# Antibody Fv design against a YrhA family protein

The target was a YrhA family protein from Gammaproteobacteria.

Target sequence: MINDLIGKIRVTANRWGEVLEPEASKVELQGFTEKFKTKFGLEVPIQYEIFLKLVNGLEFNGLIIYGTKNSDNDPDASMLDIFEMNKIFNDSLMFNRLNVIAIGEDSSGLITYDKDTKKFQYRDRIGLDRVEQFSSFDEMLSVEIEKVI

Starting Fv, numbered sequentially along each chain: VH: DVQLQESGPSLVKPSQTLSLTCSVTGDSVTSGFWSWIRKFPGNRLEYMGYVDKDGDTYYNPSLKSRISITRDTSKNQYYLDLNSVTTEDTATYYCANKDFAYWGQGTLVTVSA VL: DIVLTQSPATLSVTPGNSVSLSCRASQSRSIVIHWYQQKSHESPRLLIKYTDERLSGIPSRFRGRGRGTRFRLSINSVETEDFGMYFCQQIFLDKYTFGGGTKLEIK

A model of the two together, with the target as the first chain:
Amino acid sequence: MINDLIGKIRVTANRWGEVLEPEASKVELQGFTEKFKTKFGLEVPIQYEIFLKLVNGLEFNGLIIYGTKNSDNDPDASMLDIFEMNKIFNDSLMFNRLNVIAIGEDSSGLITYDKDTKKFQYRDRIGLDRVEQFSSFDEMLSVEIEKVI
Amino acid sequence: DVQLQESGPSLVKPSQTLSLTCSVTGDSVTSGFWSWIRKFPGNRLEYMGYVDKDGDTYYNPSLKSRISITRDTSKNQYYLDLNSVTTEDTATYYCANKDFAYWGQGTLVTVSA
Amino acid sequence: DIVLTQSPATLSVTPGNSVSLSCRASQSRSIVIHWYQQKSHESPRLLIKYTDERLSGIPSRFRGRGRGTRFRLSINSVETEDFGMYFCQQIFLDKYTFGGGTKLEIK
């Protein structure tokens, strides 16, 4: 499922002369899983790790899924890794109270992983109210990609 | 339709507490967060803070020790208290809903001896 | 904290001409912008949310665009009712900073 979704995006991006981020290397993923557990106290969701083995972060038509390292391909809109983005978001009391990990975003919402329930959520950017909940990363990604294709 | 309306004194003396009320109709003050914003002479807007659905607050750091935002769910109102005001607190004060789609008319508060 | 810089401070225009108002953010991460119009003696009126989404009832001559640190509000064929103050506002979690405003006035 993730393979097919990323494949569709890659074909579309290539038509426009854009190239998606390369996959995370084995070394990057090993360091990432250790840091993820240290920083968040949780194991990396398996399907998110599989996603990173296909593309190390995604920015497509306003949808952003954070990766293991920073990207600065666009000087006007740089993408930070998941750790730096969550550090920035945790300065907010509104975000900090939720006990979540930010996984991605679009213009109207934030995508979060709930540390208590282990579910993925789409939250409105104002107030961070939960708009939708998903039982898996693949389910979340499928819904979010459909919004931008 | 949501409607918000500010009320309170138009004149406050320096060192006193500025106290304003926002009355809400068409929605509940427990259904999101509710904001206070002010506009200074010279057209500068400053976000002051909010009270959320659980009664928790956020305050602009520039106001942190002077500001209090509270609510009364039975009256469907929320309140601004700004302590130790100076003439630099002279402004038009607005209340607004979570989405910033609905604002009160605004109330001018002058701080003058 | 994020600082929003609006330019120009004042923009004089003849009705029928088009204008573009600038809002620049001091950082590029996770910034979306609301745009407001405020006429004399009125409260701010939300025109555009989340950078480019017009609210219901807002004329199509108003268009928002931008990403990263650079955002614009375009008004095609300015009408006499459009004169007033325009503000941008960042939406970054619980931080809702406003820009300094642009006054749109008749030439």
């Amino acid at each position: 499922m993730i393979n097919d979704l990323i494949g569709k995006i890659r074909v579309t991006a290539n038509r426009w002369g854009e190239v998606l981020e390369p996959e995370a290397s084995k070394v990057e993923l090993q360091g990432f899983t250790e840091k993820f557990k240290t920083k968040f106290g949780l194991e990396v969701p398996i399907q998110y790790e599989i996603f990173l083995k296909l593309v190390n972060g995604l920015e497509f038509n306003g949808l952003i899924i954070y990766g293991t390292k920073n990207s600065d391909n666009d000087p006007d809109a740089s993408m930070l890794d998941i750790f730096e983005m969550n550090k920035i978001f945790n300065d907010s009391l509104m975000f900090n109270r939720l006990n979540v990990i930010a996984i991605g975003e679009d213009s109207s919402g934030l995508i979060t992983y709930d540390k208590d329930t282990k579910k993925f959520q789409y939250r409105d950017r104002i107030g961070l109210d939960r708009v939708e909940q998903f039982s898996s990363f693949d389910e979340m990604l499928s819904v979010e990609i459909e919004k931008v294709i | 339709d949501v409607q918000l309306q500010e009320s309170g004194p138009s004149l406050v003396k320096p060192s006193q507490t500025l106290s304003l009320t926002c009355s809400v109709t068409g929605d509940s003050v427990t259904s999101g967060f509710w904001s206070w914003i002010r506009k200074f002479p010279g057209n500068r807007l400053e976000y002051m803070g909010y009270v959320d659905k659980d009664g928790d607050t956020y305050y602009n750091p520039s106001l942190k020790s002077r500001i209090s935002i509270t609510r009364d769910t039975s009256k469907n109102q929320y309140y601004l208290d700004l302590n130790s005001v100076t003439t630099e607190d002279t402004a038009t004060y607005y209340c607004a809903n979570k989405d910033f789609a609905y604002w009160g008319q605004g109330t001018l508060v002058t701080v003058s001896a | 904290d994020i600082v929003l810089t609006q330019s120009p401070a004042t923009l004089s225009v003849t009705p029928g001409n088009s204008v573009s108002l600038s809002c620049r953010a001091s950082q590029s991460r996770s910034i979306v912008i609301h745009w407001y119009q405020q006429k004399s003696h009125e409260s701010p009126r939300l025109l555009i949310k989340y950078t480019d989404e017009r609210l219901s009832g807002i004329p199509s001559r108003f268009r928002g665009r931008g990403r990263g640190t650079r955002f614009r509000l375009s008004i095609n064929s300015v009408e006499t009712e459009d004169f007033g103050m325009y503000f941008c506002q960042q939406i970054f979690l619980d931080k809702y900073t406003f820009g300094g405003g642009t006054k749109l006035e008749i030439k």

All structures and changes in binding described here were predicted by computation, and none was measured.

## The CDR3 loops and their neighbours

The first mutant combined F to T at heavy position 100 with L to Y at light position 93. Heavy F100 had rested against target I126, and light L93 against target F89, S92 and L128. The pair was predicted to bind far worse than the starting design. No reliable bound structure emerged, so the contacts could not show which mutation was responsible.

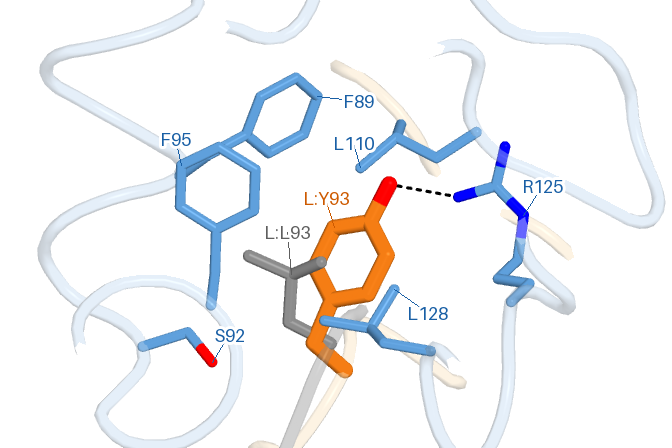
L to Y at light position 93 near target F89, S92 and L128, with the old side chain gray, the new one orange and target residues blue. Only one of the repeated predictions is pictured each time, with dashes for its possible hydrogen bonds; the text counts only contacts that most of the models share.

Next came H to W at light position 34 and D to I at light position 94. H34 had contacted target I126, while D94 had hydrogen-bonded to target S92 and the backbone of target L93 and M94. This mutant scored below the incumbent, still the starting design. Tryptophan kept the I126 contact, but isoleucine only grazed S92 and M94. Its inability to form side-chain hydrogen bonds may have mattered, though the bulkier tryptophan could also have contributed.

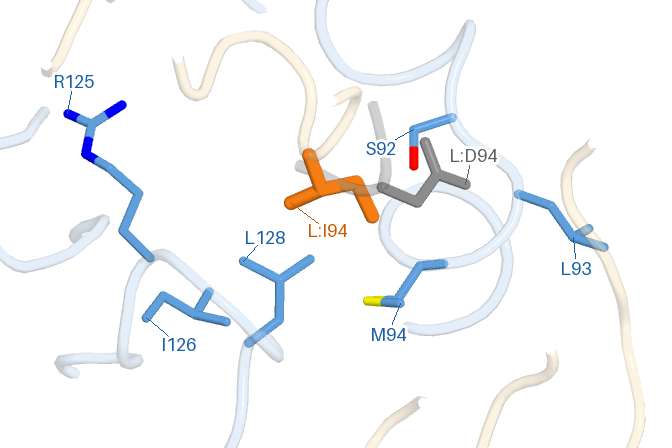
D to I at light position 94, with target S92, L93 and M94.

The same hydrogen-bonding aspartate was then changed alone, D to E at light position 94. The mutation was predicted to strengthen binding and was carried forward. Glutamate kept the bonds to target S92 and the target L93 backbone but lost the one to M94, and heavy D52 and D56 lost their salt bridges to target R97. The longer carboxylate side chain may have fitted more comfortably, but the contacts did not explain the gain.

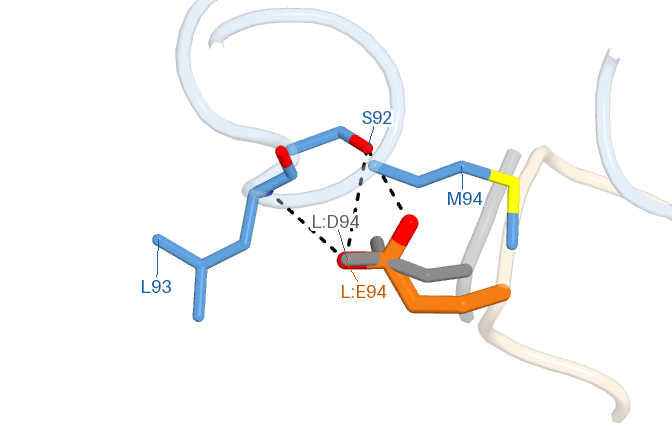
D to E at light position 94, beside target S92, L93 and M94.

Another mutant paired E to K at light position 53 with L to R at light position 93. E53 had only brushed target S107, whereas L93 had lain against target F89, S92 and L128. It scored far below the incumbent. The lysine stayed peripheral, and the arginine formed a salt bridge with target D91 while giving up F89 and L128. That salt bridge was probably poor compensation for the hydrophobic contact, although neither mutation was tested alone.

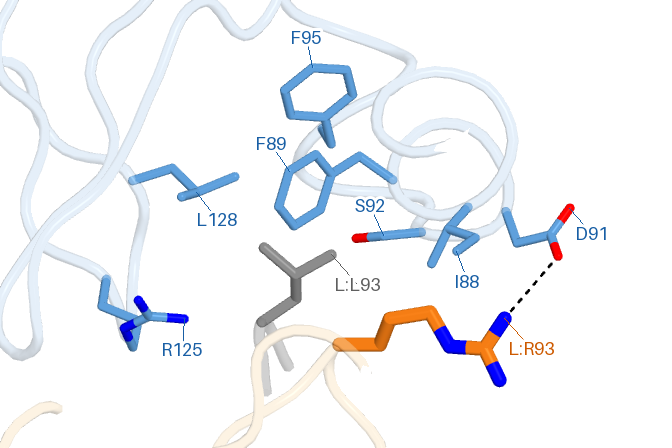
L to R at light position 93, among target F89, D91, S92 and L128.

K to T at heavy position 98 replaced a lysine that had formed a salt bridge with target D129. The mutant was predicted to bind worse. Threonine, short and neutral, made only faint contact with target I126, suggesting that this acidic edge of the target favored a long, positive side chain.

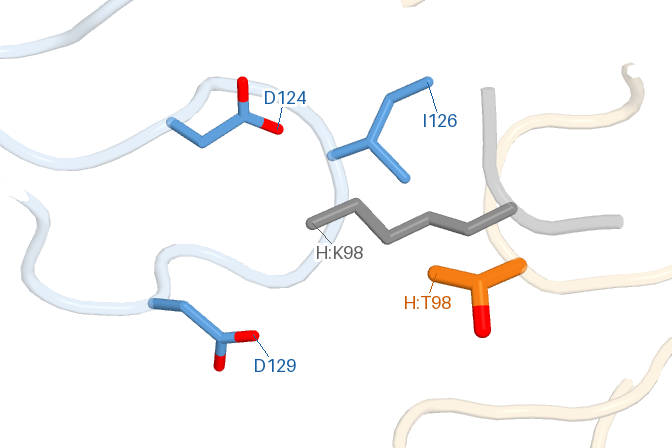
K to T at heavy position 98, with target D124, I126 and D129.

## Around target M94, I126 and G127

F to L at heavy position 33, in CDR-H1, removed a ring that had leaned on target I126 and G127. The mutant scored above the incumbent and took its place. Leucine touched these residues and M94 only lightly. Elsewhere, heavy K53 reached target D129 and light R29 bonded to the target S78 backbone, while light Y50 lost its hydrogen bond to target D124. A smaller hydrophobic side chain may have let the surrounding loops settle better.

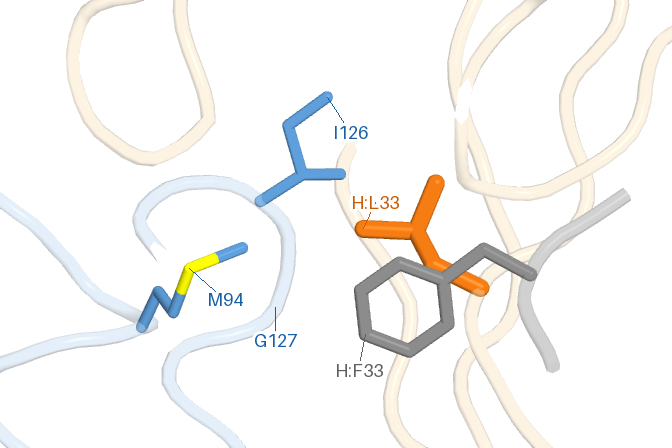
F to L at heavy position 33, facing target M94, I126 and G127.

Y to M at light position 96 altered a CDR-L3 residue that had skimmed target M94, I126 and G127. It was predicted to weaken binding. Methionine retained only a slight touch on I126, and the recently gained heavy K53 and light R29 contacts disappeared. Despite making little direct contact, the tyrosine may have supported neighbouring loops.

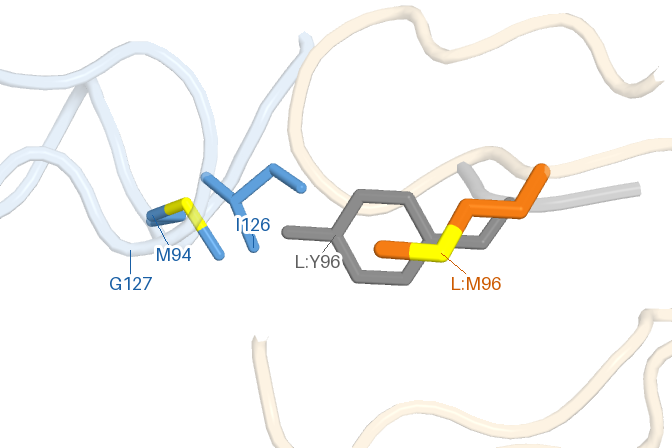
Y to M at light position 96, near target M94, I126 and G127.

L to T at heavy position 33 was tried with H to Y at light position 34. The leucine had been in light contact with target M94, I126 and G127, and the histidine with I126. Together they scored below the incumbent. Tyrosine sat against I126, but threonine made no lasting target contact, and light Y50 left target R125. Threonine may have been too small or polar, or tyrosine too bulky.

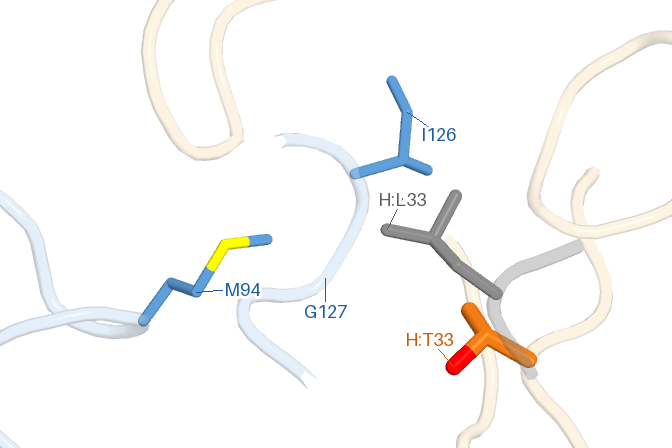
L to T at heavy position 33, with target M94, I126 and G127.

## The helical patch and target R125

D to Y at heavy position 56, in CDR-H2, accompanied L to M at light position 93. D56 had lain against target R97 and formed a salt bridge with it, and L93 had contacted target F89, S92 and L128. This mutant was predicted to bind better and became the incumbent. Tyrosine stayed against R97 without the salt bridge, while methionine kept leucine's partners and added target F95. An aromatic ring can pair well with arginine, and flexible methionine can adapt to a hydrophobic recess, so either could have helped.

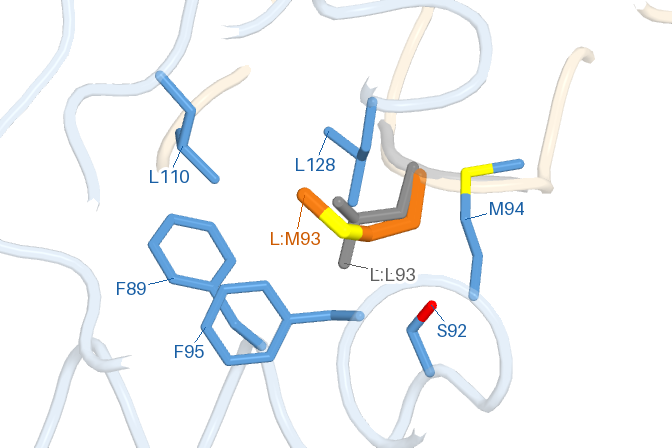
L to M at light position 93, among target F89, S92, F95 and L128.

S to N at light position 30, in CDR-L1, changed a serine that had touched target F89 and hydrogen-bonded to target E105 and R125. Predicted binding weakened. Asparagine still contacted E105 but made none of those bonds, including the one from the binder backbone to R125. The site probably had room for a hydroxyl but not for a larger amide in bonding position.

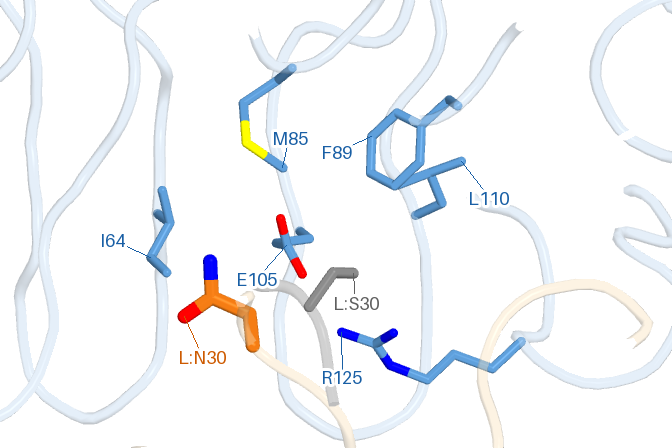
S to N at light position 30, with target F89, E105 and R125.

Two aromatics were then replaced, Y to E at light position 50 and F to N at light position 92. Y50 had covered target S107, S108 and R125, and F92 had met target I88 and F89. The mutant scored below the incumbent. Glutamate gained a hydrogen bond to S108 but lost R125, and asparagine had no consistent partner. The lost ring contacts likely outweighed the new bond, though the two effects could not be separated.

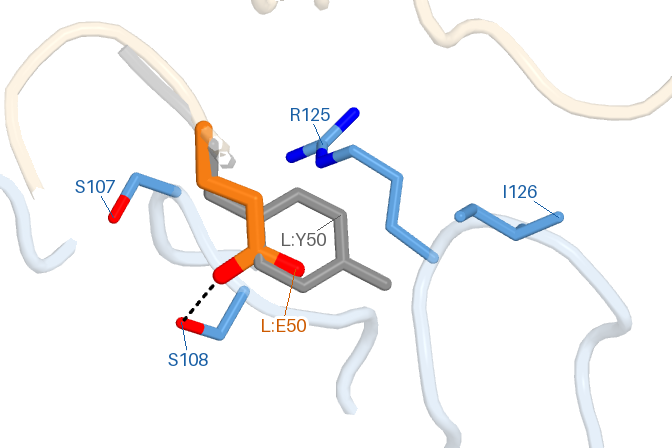
Y to E at light position 50, beside target S107, S108 and R125.

## The target I126 loop and R97

Y to E at light position 96 revisited the tyrosine bordering target M94, I126 and G127. It was predicted to bind worse than the incumbent. Glutamate just reached I126, and heavy K98 lost its hydrogen bond to that residue's backbone, although other light-chain residues gained contacts. With both methionine and glutamate scoring lower, the ring's shape seemed to matter here.

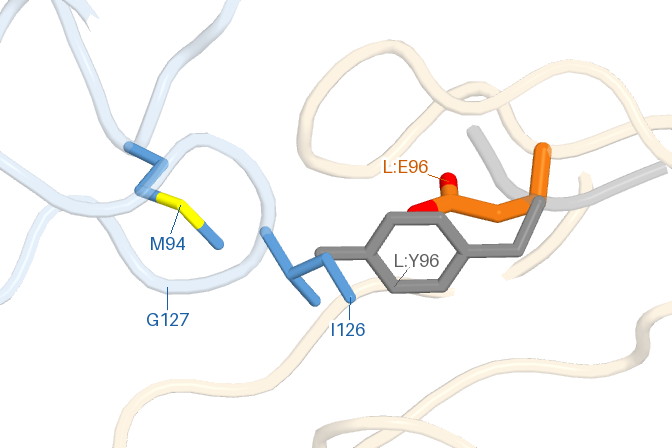
Y to E at light position 96, near target M94, I126 and G127.

L to W at heavy position 33 came with F to L at heavy position 100. L33 had grazed target M94, I126 and G127, and F100 had pressed against I126. The combination was predicted to weaken binding greatly. Tryptophan contacted I126, but L100 made no stable target contact. Both mutants lacking F100 fared very poorly, hinting that its ring was important, though each carried another mutation and tryptophan may have crowded this site.

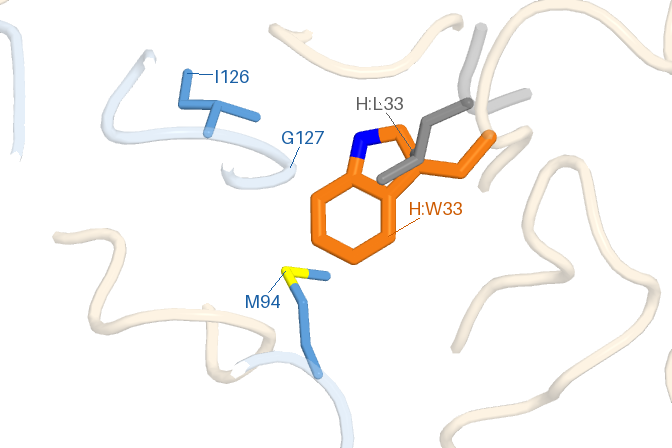
L to W at heavy position 33, facing target M94, I126 and G127.

D to S at heavy position 52 replaced an aspartate that was again forming a salt bridge with target R97. The mutant scored about level with the incumbent, which was retained. Serine had no persistent target contact, and heavy K53 and K98 each lost a salt bridge, while the light chain gained nonpolar contacts. The D52 bridge either contributed little or was offset by those gains.

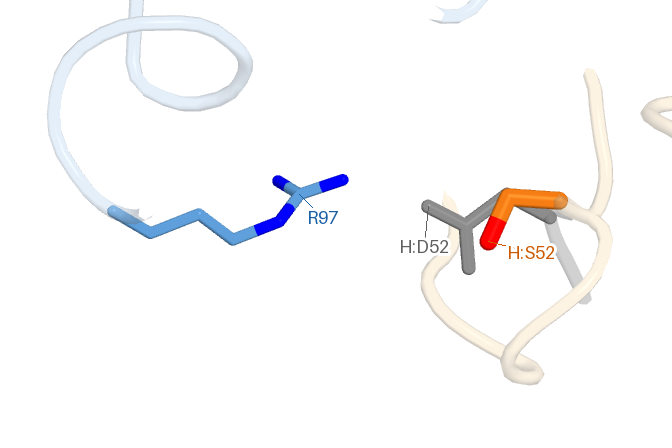
D to S at heavy position 52, beside target R97.

## The whole interface

The best design carried F to L at heavy position 33, D to Y at heavy position 56, L to M at light position 93 and D to E at light position 94. It was predicted to bind far better than the starting design, with a confidently modelled interface.

Final sequence: VH: DVQLQESGPSLVKPSQTLSLTCSVTGDSVTSGLWSWIRKFPGNRLEYMGYVDKDGYTYYNPSLKSRISITRDTSKNQYYLDLNSVTTEDTATYYCANKDFAYWGQGTLVTVSA VL: DIVLTQSPATLSVTPGNSVSLSCRASQSRSIVIHWYQQKSHESPRLLIKYTDERLSGIPSRFRGRGRGTRFRLSINSVETEDFGMYFCQQIFMEKYTFGGGTKLEIK

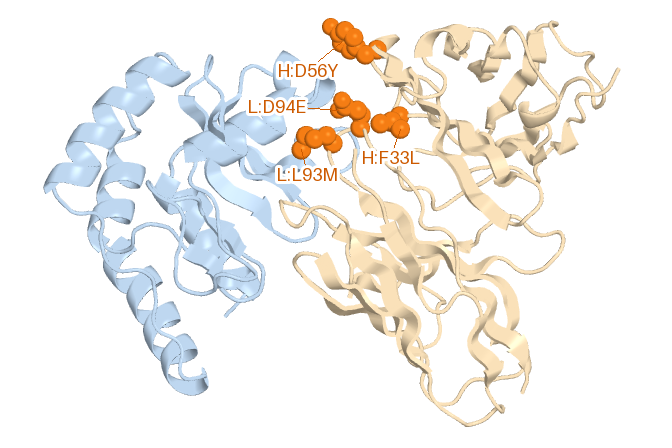
The final complex, with the target pale blue, the binder pale orange and side chains that differ from the start as orange spheres.

Single mutations gave the clearest guidance. The predictions favored serine at light 30 for target E105 and R125, glutamate at light 94 for target S92 and the adjoining backbone, and lysine at heavy 98 for target D124 and D129. Beside target I126, they preferred tyrosine at light 96 and leucine over phenylalanine at heavy 33.

Paired mutations suggested, less firmly, a flexible hydrophobic residue at light 93 for target F89, F95 and L128. They also pointed to aromatics at heavy 100 for target I126, light 92 for I88 and F89, light 50 for R125, and heavy 56 for R97.

The predictions argued against trading these hydrophobic contacts for polar ones, even where a new salt bridge or hydrogen bond formed, and gave no support to larger rings at light 34 or heavy 33. Overall, they favored well-fitted nonpolar side chains around target F89 and I126, flanked by precisely placed polar groups.